User: The target is acyl-coenzyme A thioesterase 13 from Rhabditomorpha.

Target sequence: MCSSKYLQGLKRYVEMCKKSKNFMHFAGAMRPISASEGRVKVEFDVSQEMLNPVGTLHGGCTATLVDILTTAACMSTPRGLPGVSVDLHVTYLAAAKEGETVVIDAEVIRAGKTLAFTKVR

Starting minibinder sequence: SVKERLFERLKRKIERMAENGEVSEAKAQEMIDDLKDLIDEMPEKEAYEILTGRPPNGDENVAYNLKYLPN

Modelled complex:
């Protein structure tokens, strides 16, 4: 059941977000799709509370989800260690609108003893 | 070079963590040594994408995040 343990871990992480009383609560609406070593994939529908004033997915919400999911990717490894963000760079090319389903695919692309580079697509 | 620019930018951030007391000076040096090894192994294209935030495809949103793994 090795592959299912990573997915179960991702499910527990999303449940933690859902039960949270802080800004991570909206991340609890994510639906786990898959998880493997160093890679997690979720989807969510853009809800009204996630919108910026012009009616598209708020850039701050995107950045928060990126931080949450890249940590999940780090935890989805044999070491299972959560990560603390040192540097985050988000490029916004296309705005998601309310009701659109967004897929977040987070992956550890290379890791050393103390650091991991992660990517979200 | 792109890899040198990326290294210097991220090294500065790690140095700030030590200045702010988030990690010890010894831990920061360990992180910087690890950073150098990771960047040396990195393809130039990957380093460019991380440094600039440019997606490999104009139709994709992309984000890069460097994580510190406390242990």
């Amino acid at each position: 059941m090795c592959s299912s343990k990573y997915l179960q871990g991702l499910k527990r992480y999303v449940e933690m977000c859902k039960k949270s009383k802080n800004f991570m609560h909206f991340a609890g609406a994510m639906r786990p799709i898959s998880a493997s070593e160093g890679r997690v994939k979720v989807e969510f529908d853009v809800s009204q509370e996630m919108l910026n004033p012009v009616g598209t997915l708020h850039g701050g919400c995107t950045a928060t989800l990126v931080d949450i999911l890249t940590t999940a990717a780090c935890m989805s490894t044999p070491r299972g260690l959560p990560g603390v963000s040192v540097d985050l760079h988000v490029t916004y090319l296309a705005a998601a609108k309310e009701g659109e389903t967004v897929v977040i695919d987070a992956e550890v692309i290379r890791a050393g003893k103390t650091l991991a580079f992660t990517k979200v697509r | 070079s792109v890899k040198e620019r990326l290294f210097e930018r991220l090294k500065r951030k790690i140095e700030r963590m030590a200045e702010n007391g988030e990690v010890s000076e010894a831990k920061a040096q360990e992180m910087i040594d690890d950073l150098k090894d990771l960047i040396d192994e990195m393809p130039e294209k990957e380093a460019y994408e991380i440094l600039t935030g440019r997606p490999p495809n104009g139709d994709e949103n992309v984000a890069y995040n460097l994580k510190y793994l406390p242990n």

Expert: All structures and outcomes here are computed predictions, with none confirmed by experiment.

User: What does I14V/N65R/L66W do to the starting binder?

Expert: The predicted effect is negative, so the starting design remains the incumbent. In the binder's strand, R65 gains a salt bridge to target D67 but loses asparagine's hydrogen bonds to target T70 and D87. Next door, W66 keeps leucine's nonpolar partners but drops a backbone bond to target D87. V14 in helix 1 loses only faint contacts. The larger strand residues may crowd the site, though no mutation is isolated.

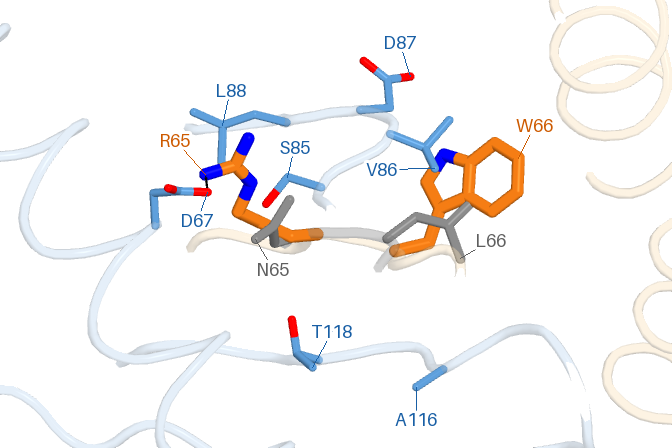
N65R/L66W near target D67, S85, V86 and D87, with old side chains gray, new ones orange and target residues blue. These views use one predicted model apiece and draw its polar contacts as dashes; some don't hold up in repeat predictions, and the text doesn't count them.

User: How does Y68R fare?

Expert: It ranks about the same and is not kept. Both residues at this strand position bond to target V84 backbone to backbone, which needs no particular side chain. Nearby, binder P70 shifts from target V84 to L81 and P82.

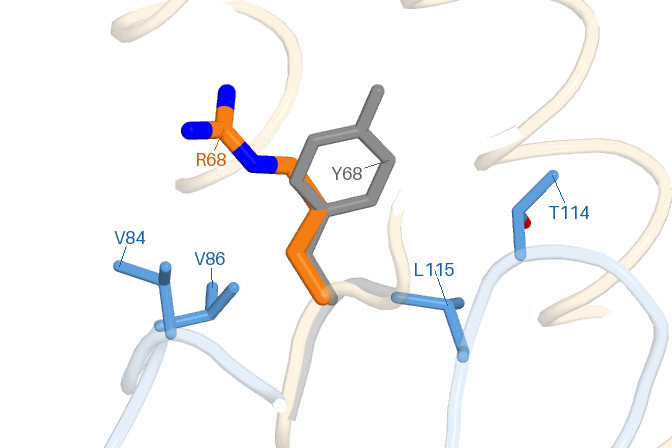
Y68R beside target V84, V86, T114 and L115.

User: And V62P/K67H, both in the strand?

Expert: Predicted affinity is essentially unchanged, and the incumbent stays. Binder K67 forms a salt bridge with target D67 and hydrogen bonds with T70, T71 and S85. Histidine gives these up but bonds to target T118. P62 trades contact with target K119 for T91 and L93, while binder D59 picks up a salt bridge to K119. The new interactions may offset the lost ones.

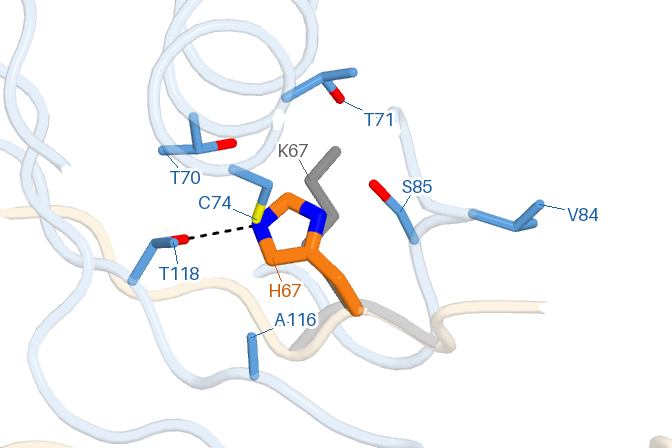
K67H among target T70, T71, C74, S85 and T118.

User: What about R54P/Y68A/L69I?

Expert: This trial is neutral, so nothing carries forward. In the binder's strand, A68 and I69 preserve the backbone bonds, and isoleucine adds target L81 to leucine's partners. Loop residue P54 now rests against target T91, but binder G53 loses its bond there, and binder E30 loses its salt bridge to target K113.

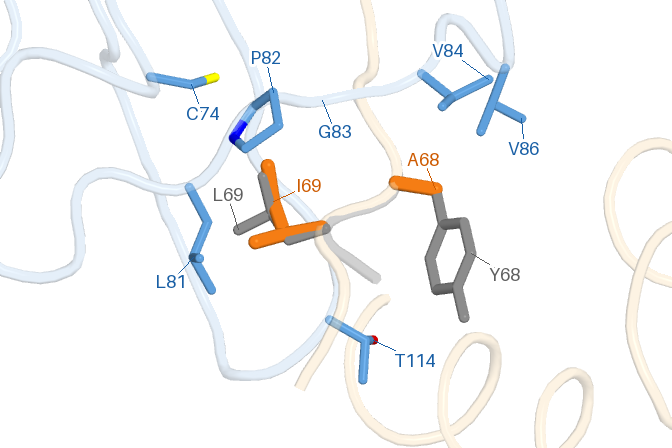
L69I/Y68A with target C74, L81, V84 and T114.

User: What happens with E41D in helix 2?

Expert: The ranking holds steady, and E41 stays. Either acidic side chain only grazes target R110, so shortening it probably has little to disturb.

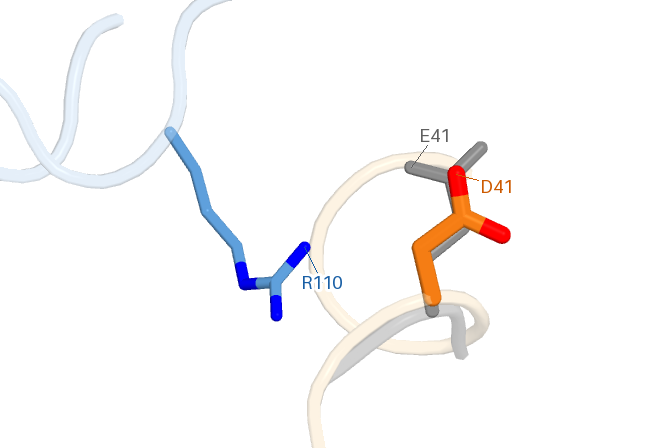
E41D next to target R110.

User: How does L51S/K67E compare?

Expert: It comes out level with the incumbent and is set aside. Reversing the charge at binder position 67 replaces the salt bridge to target D67 with a close pair of like charges. Glutamate does, however, hydrogen bond to target T70 and the backbone of V84 and S85, which may compensate. Position 51 in helix 3 only brushes target H89 either way.

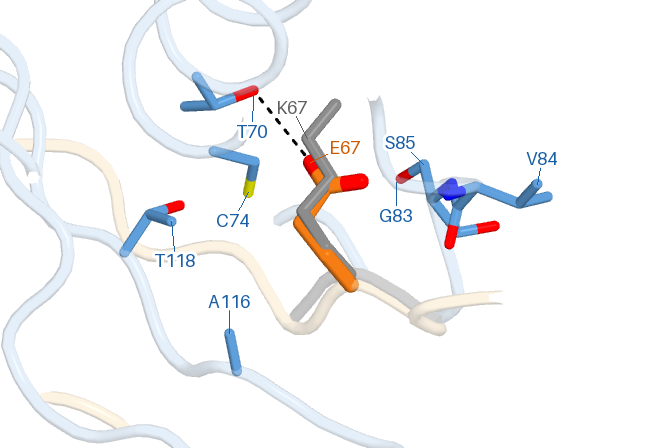
K67E with target T70, C74, V84 and S85.

User: What is the effect of K13A/E46I/P55G?

Expert: There is no appreciable predicted change, so the incumbent stands. Two salt bridges disappear, from K13 in binder helix 1 to target D87 and from E46 in helix 3 to target R110. The loop's G55 loses a faint contact with target L93. Those bridges appear dispensable, perhaps because water competes well for charged groups.

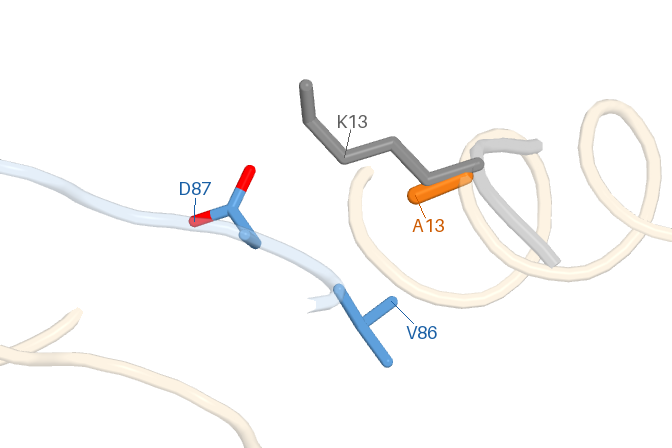
K13A beside target V86 and D87.

User: And L10H in helix 1?

Expert: The modelled interface neither improves nor deteriorates, and L10 is retained. Leucine lies against target D87 and F117, whereas histidine reaches only D87. Several other binder residues still cover F117, which may cushion the change.

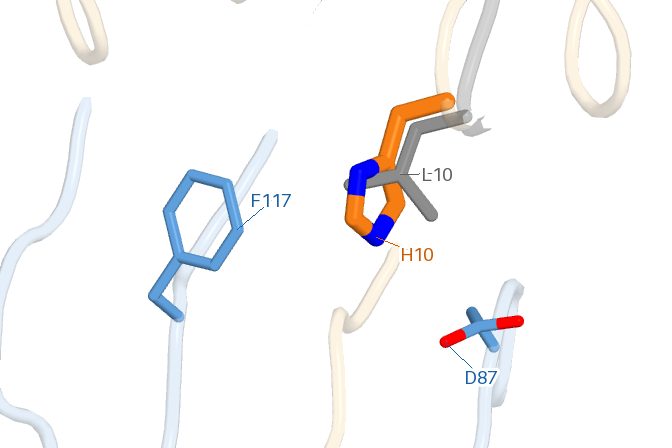
L10H with target D87 and F117.

User: What comes of I39M/E41W in helix 2?

Expert: This pair brings a predicted loss and is dropped. W41 settles against target I109 and R110, while M39 loses isoleucine's marginal contact with target F117. Binder E46 also loses its salt bridge to R110, and binder L38 leaves target G112. The bulky indole may displace its neighbours, but its role cannot be separated from the methionine's.

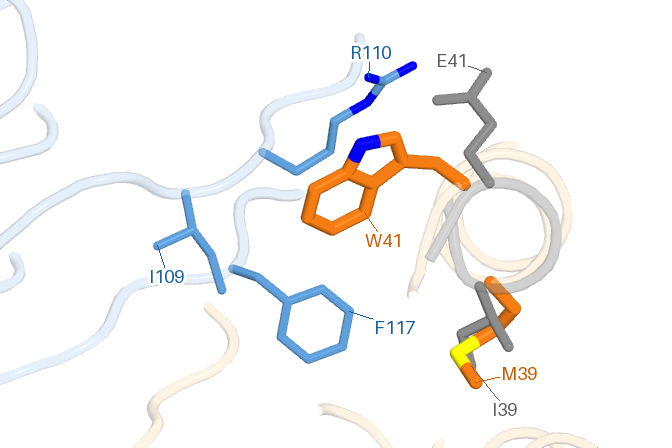
E41W/I39M near target I109, R110 and F117.

User: How about M31Q/P55D/P70A?

Expert: It ranks worse, leaving the incumbent in place. Near the binder's end, A70 exchanges proline's contact with target V84 for a backbone bond to P82. Q31 in helix 2 brings a polar side chain against target L115, D55 makes no lasting contact, and binder E30 loses its bridge to target K113. These mixed changes do not single out a cause.

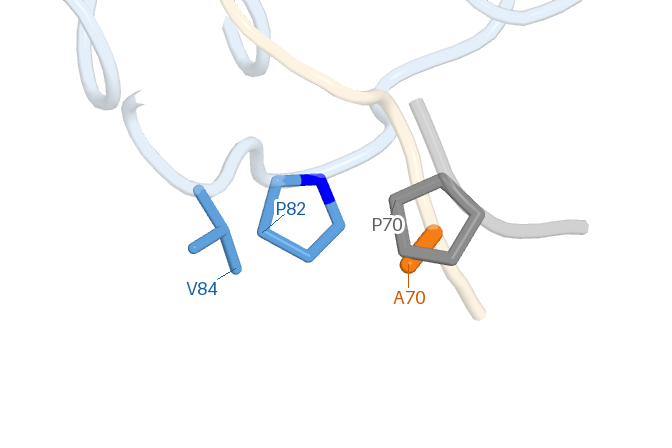
P70A beside target P82 and V84.

User: What does K13I/Y68R give?

Expert: Predicted affinity increases, and this becomes the incumbent. I13 still touches target D87, without lysine's salt bridge or its contact with V86. R68 keeps the backbone bond to target V84, and binder P70 again moves to target L81 and P82. Since Y68R alone is neutral, K13I probably contributes, by itself or together with it, although the contacts do not show how.

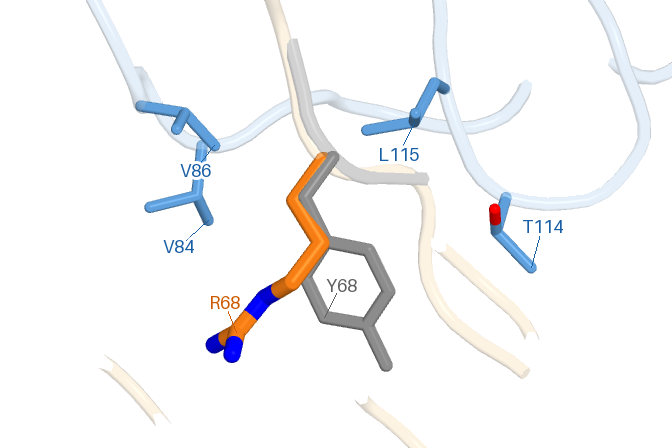
Y68R with target V84, V86, T114 and L115.

User: On that background, what does L66H do?

Expert: The modelled interface deteriorates sharply, so L66 stays. Histidine preserves the strand's backbone bonds to target V86 and D87, but its side chain leaves V86 and L115 and sits against D87 and F117. Binder L35 also loses contact with target F117. A polar ring seems poorly suited to the nonpolar patch that leucine fills, even with backbone pairing intact.

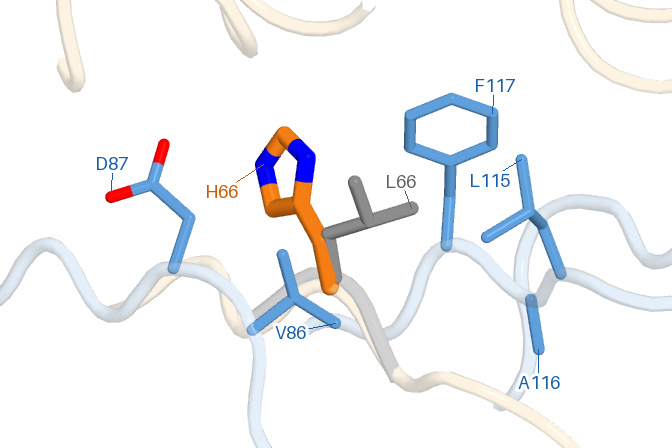
L66H among target V86, D87, L115 and F117.

User: And P70L?

Expert: The predicted effect is positive, and L70 joins the incumbent. Proline leans on target L81 and P82, whereas leucine forms a backbone hydrogen bond with P82 and contacts V84, as binder R68 now does too. Replacing proline frees a backbone NH. Alanine makes the same bond in a combination that ranks worse, so leucine's reach to V84 may also matter.

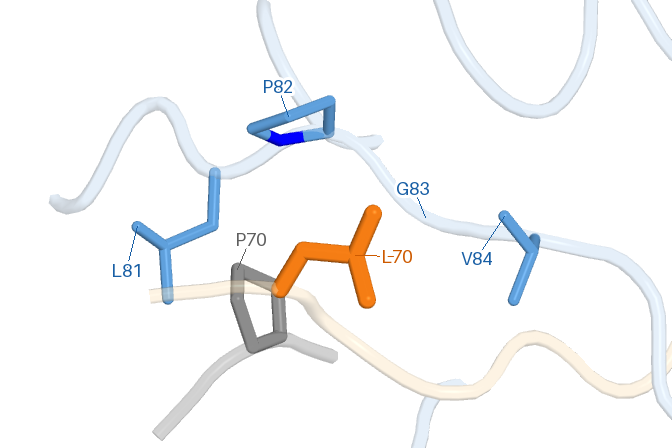
P70L with target L81, P82, G83 and V84.

User: Where does E41N/N61Q/A63G rank?

Expert: About level with the incumbent, so it is not adopted. In the binder's loop, Q61 loses asparagine's bonds to the backbone of target L93 and A94. G63 keeps the strand's bond to target V120 but lacks the methyl that meets V66 and V90. N41 remains peripheral, and binder N65 gains contact with target T70. This end of the strand seems to tolerate some lost contacts.

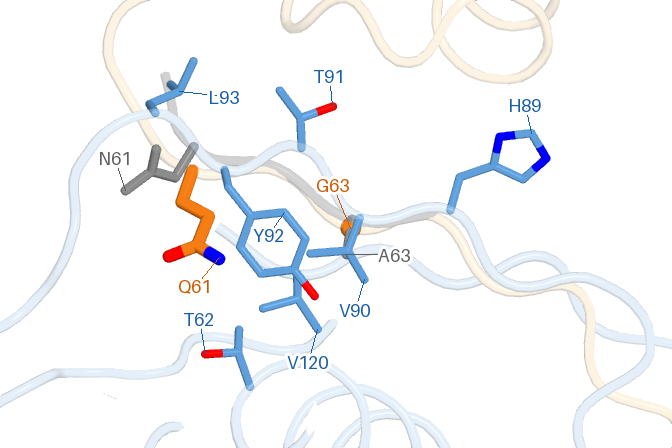
N61Q/A63G near target V90, T91, L93 and V120.

User: What about V2T/E22V/N65V?

Expert: This is a predicted gain, and all three mutations carry forward. V65 gives up asparagine's hydrogen bonds to target T70, S85 and D87, instead nestling against T70, S85 and L88 with its backbone still bonded to T118. Valine is compact, favors strands and is easier to bury than an amide. That is a plausible explanation, since binder positions 2 and 22 have no stable target contact, but indirect effects from them cannot be excluded.

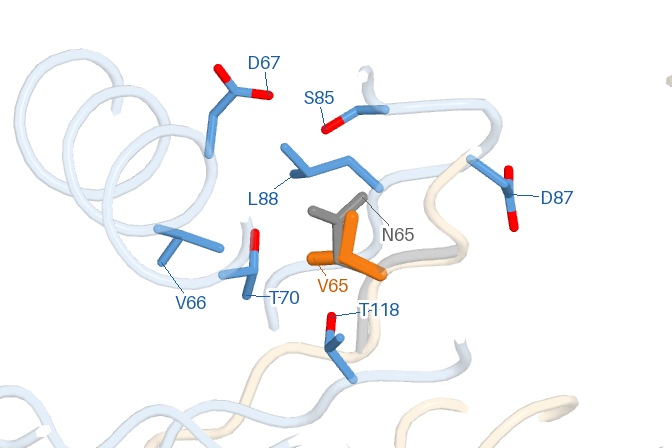
N65V among target T70, S85, L88 and T118.

User: How does I50A/P56L/L69A turn out?

Expert: Predicted affinity decreases greatly, and the incumbent is unchanged. Binder L69 contacts target C74, L81, T114, L115 and A116, of which alanine retains only T114. A50 in helix 3 no longer reaches target F117, and the loop's L56 loses a light touch on target K119. Removing nonpolar bulk at two sites probably costs the most, though the individual shares are unknown.

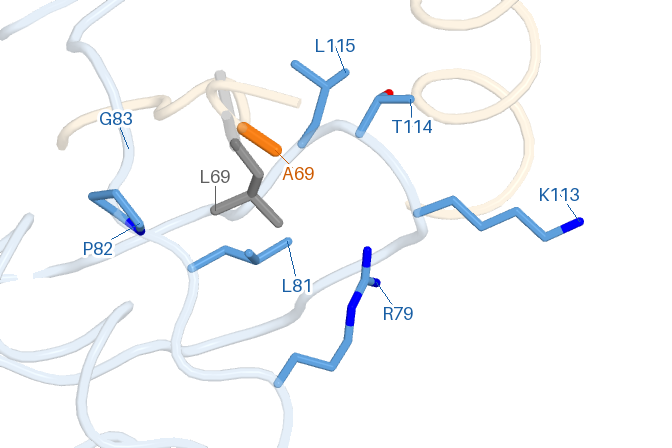
L69A near target L81, T114 and L115.

User: What happens with P55F/N61K?

Expert: It ranks far worse and is discarded. In the incumbent's loop, P55 rests on target L93, and N61 bonds to the backbone of target L93 and A94. The variant cannot be placed reliably on the target, so its contacts are unknown. Both positions change in other trials without a penalty, suggesting trouble with these particular larger replacements or their combination.

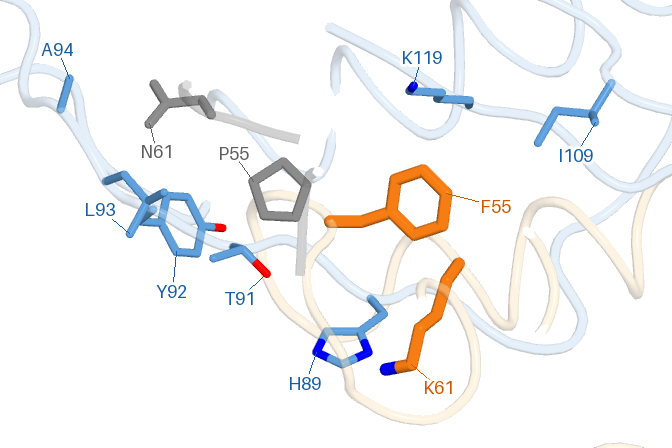
N61K/P55F, laid onto the earlier design's pose, near target T91, L93 and A94.

User: And L66M?

Expert: The predicted effect is neutral, so leucine remains. Methionine reproduces the backbone bonds to target V86 and D87 and the side-chain contacts with V86, L115 and F117. Alongside the histidine and tryptophan trials, this suggests a preference for a medium-sized nonpolar residue.

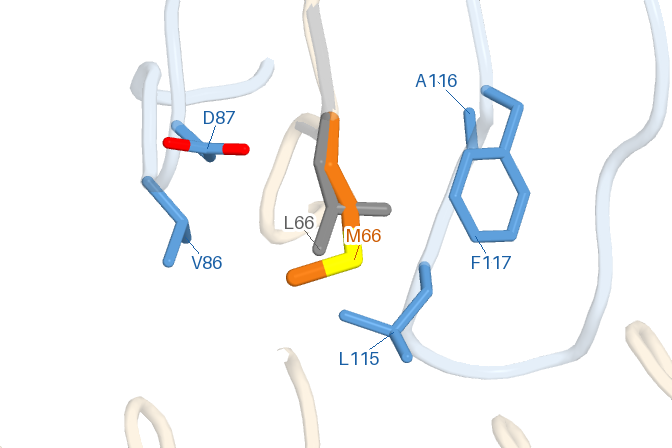
L66M among target V86, D87, L115 and F117.

User: Which design is best overall?

Expert: The one carrying V2T/K13I/E22V/N65V/Y68R/P70L, which ranks far better than the start and has a confidently predicted interface.

Its sequence: STKERLFERLKRIIERMAENGVVSEAKAQEMIDDLKDLIDEMPEKEAYEILTGRPPNGDENVAYVLKRLLN

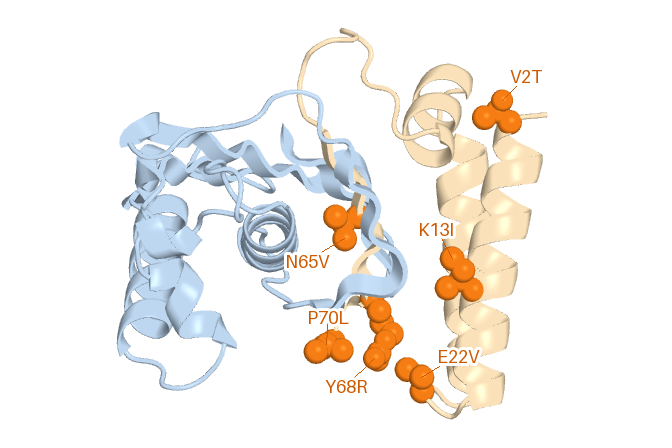
The whole final complex, with the target pale blue, the binder pale orange and side chains that differ from the start as orange spheres.

User: What does this target want from a binder?

Expert: The predictions favor a binder strand, residues 62 to 69, whose backbone pairs with target strands on both sides. Along it, they favor leucine or methionine at 66 against target V86, L115 and F117, and leucine just beyond at 70, meeting P82 and V84. Combined mutations suggest compact valine at 65, leucine or isoleucine at 69, and isoleucine at 13 in helix 1.

From the helices, binder L35, L38 and I50 cover target F117, while binder D34 bonds to the backbone of target K113 to L115, though only I50 among these is ever varied. Binder positions 67 and 68 accept varied side chains, and several salt bridges appear optional.

The predictions most clearly disfavor histidine at binder position 66. With less certainty about individual causes, they also argue against bulky residues at 41, 65 and 66, trimming 50 and 69 to alanine, and pairing F55 with K61.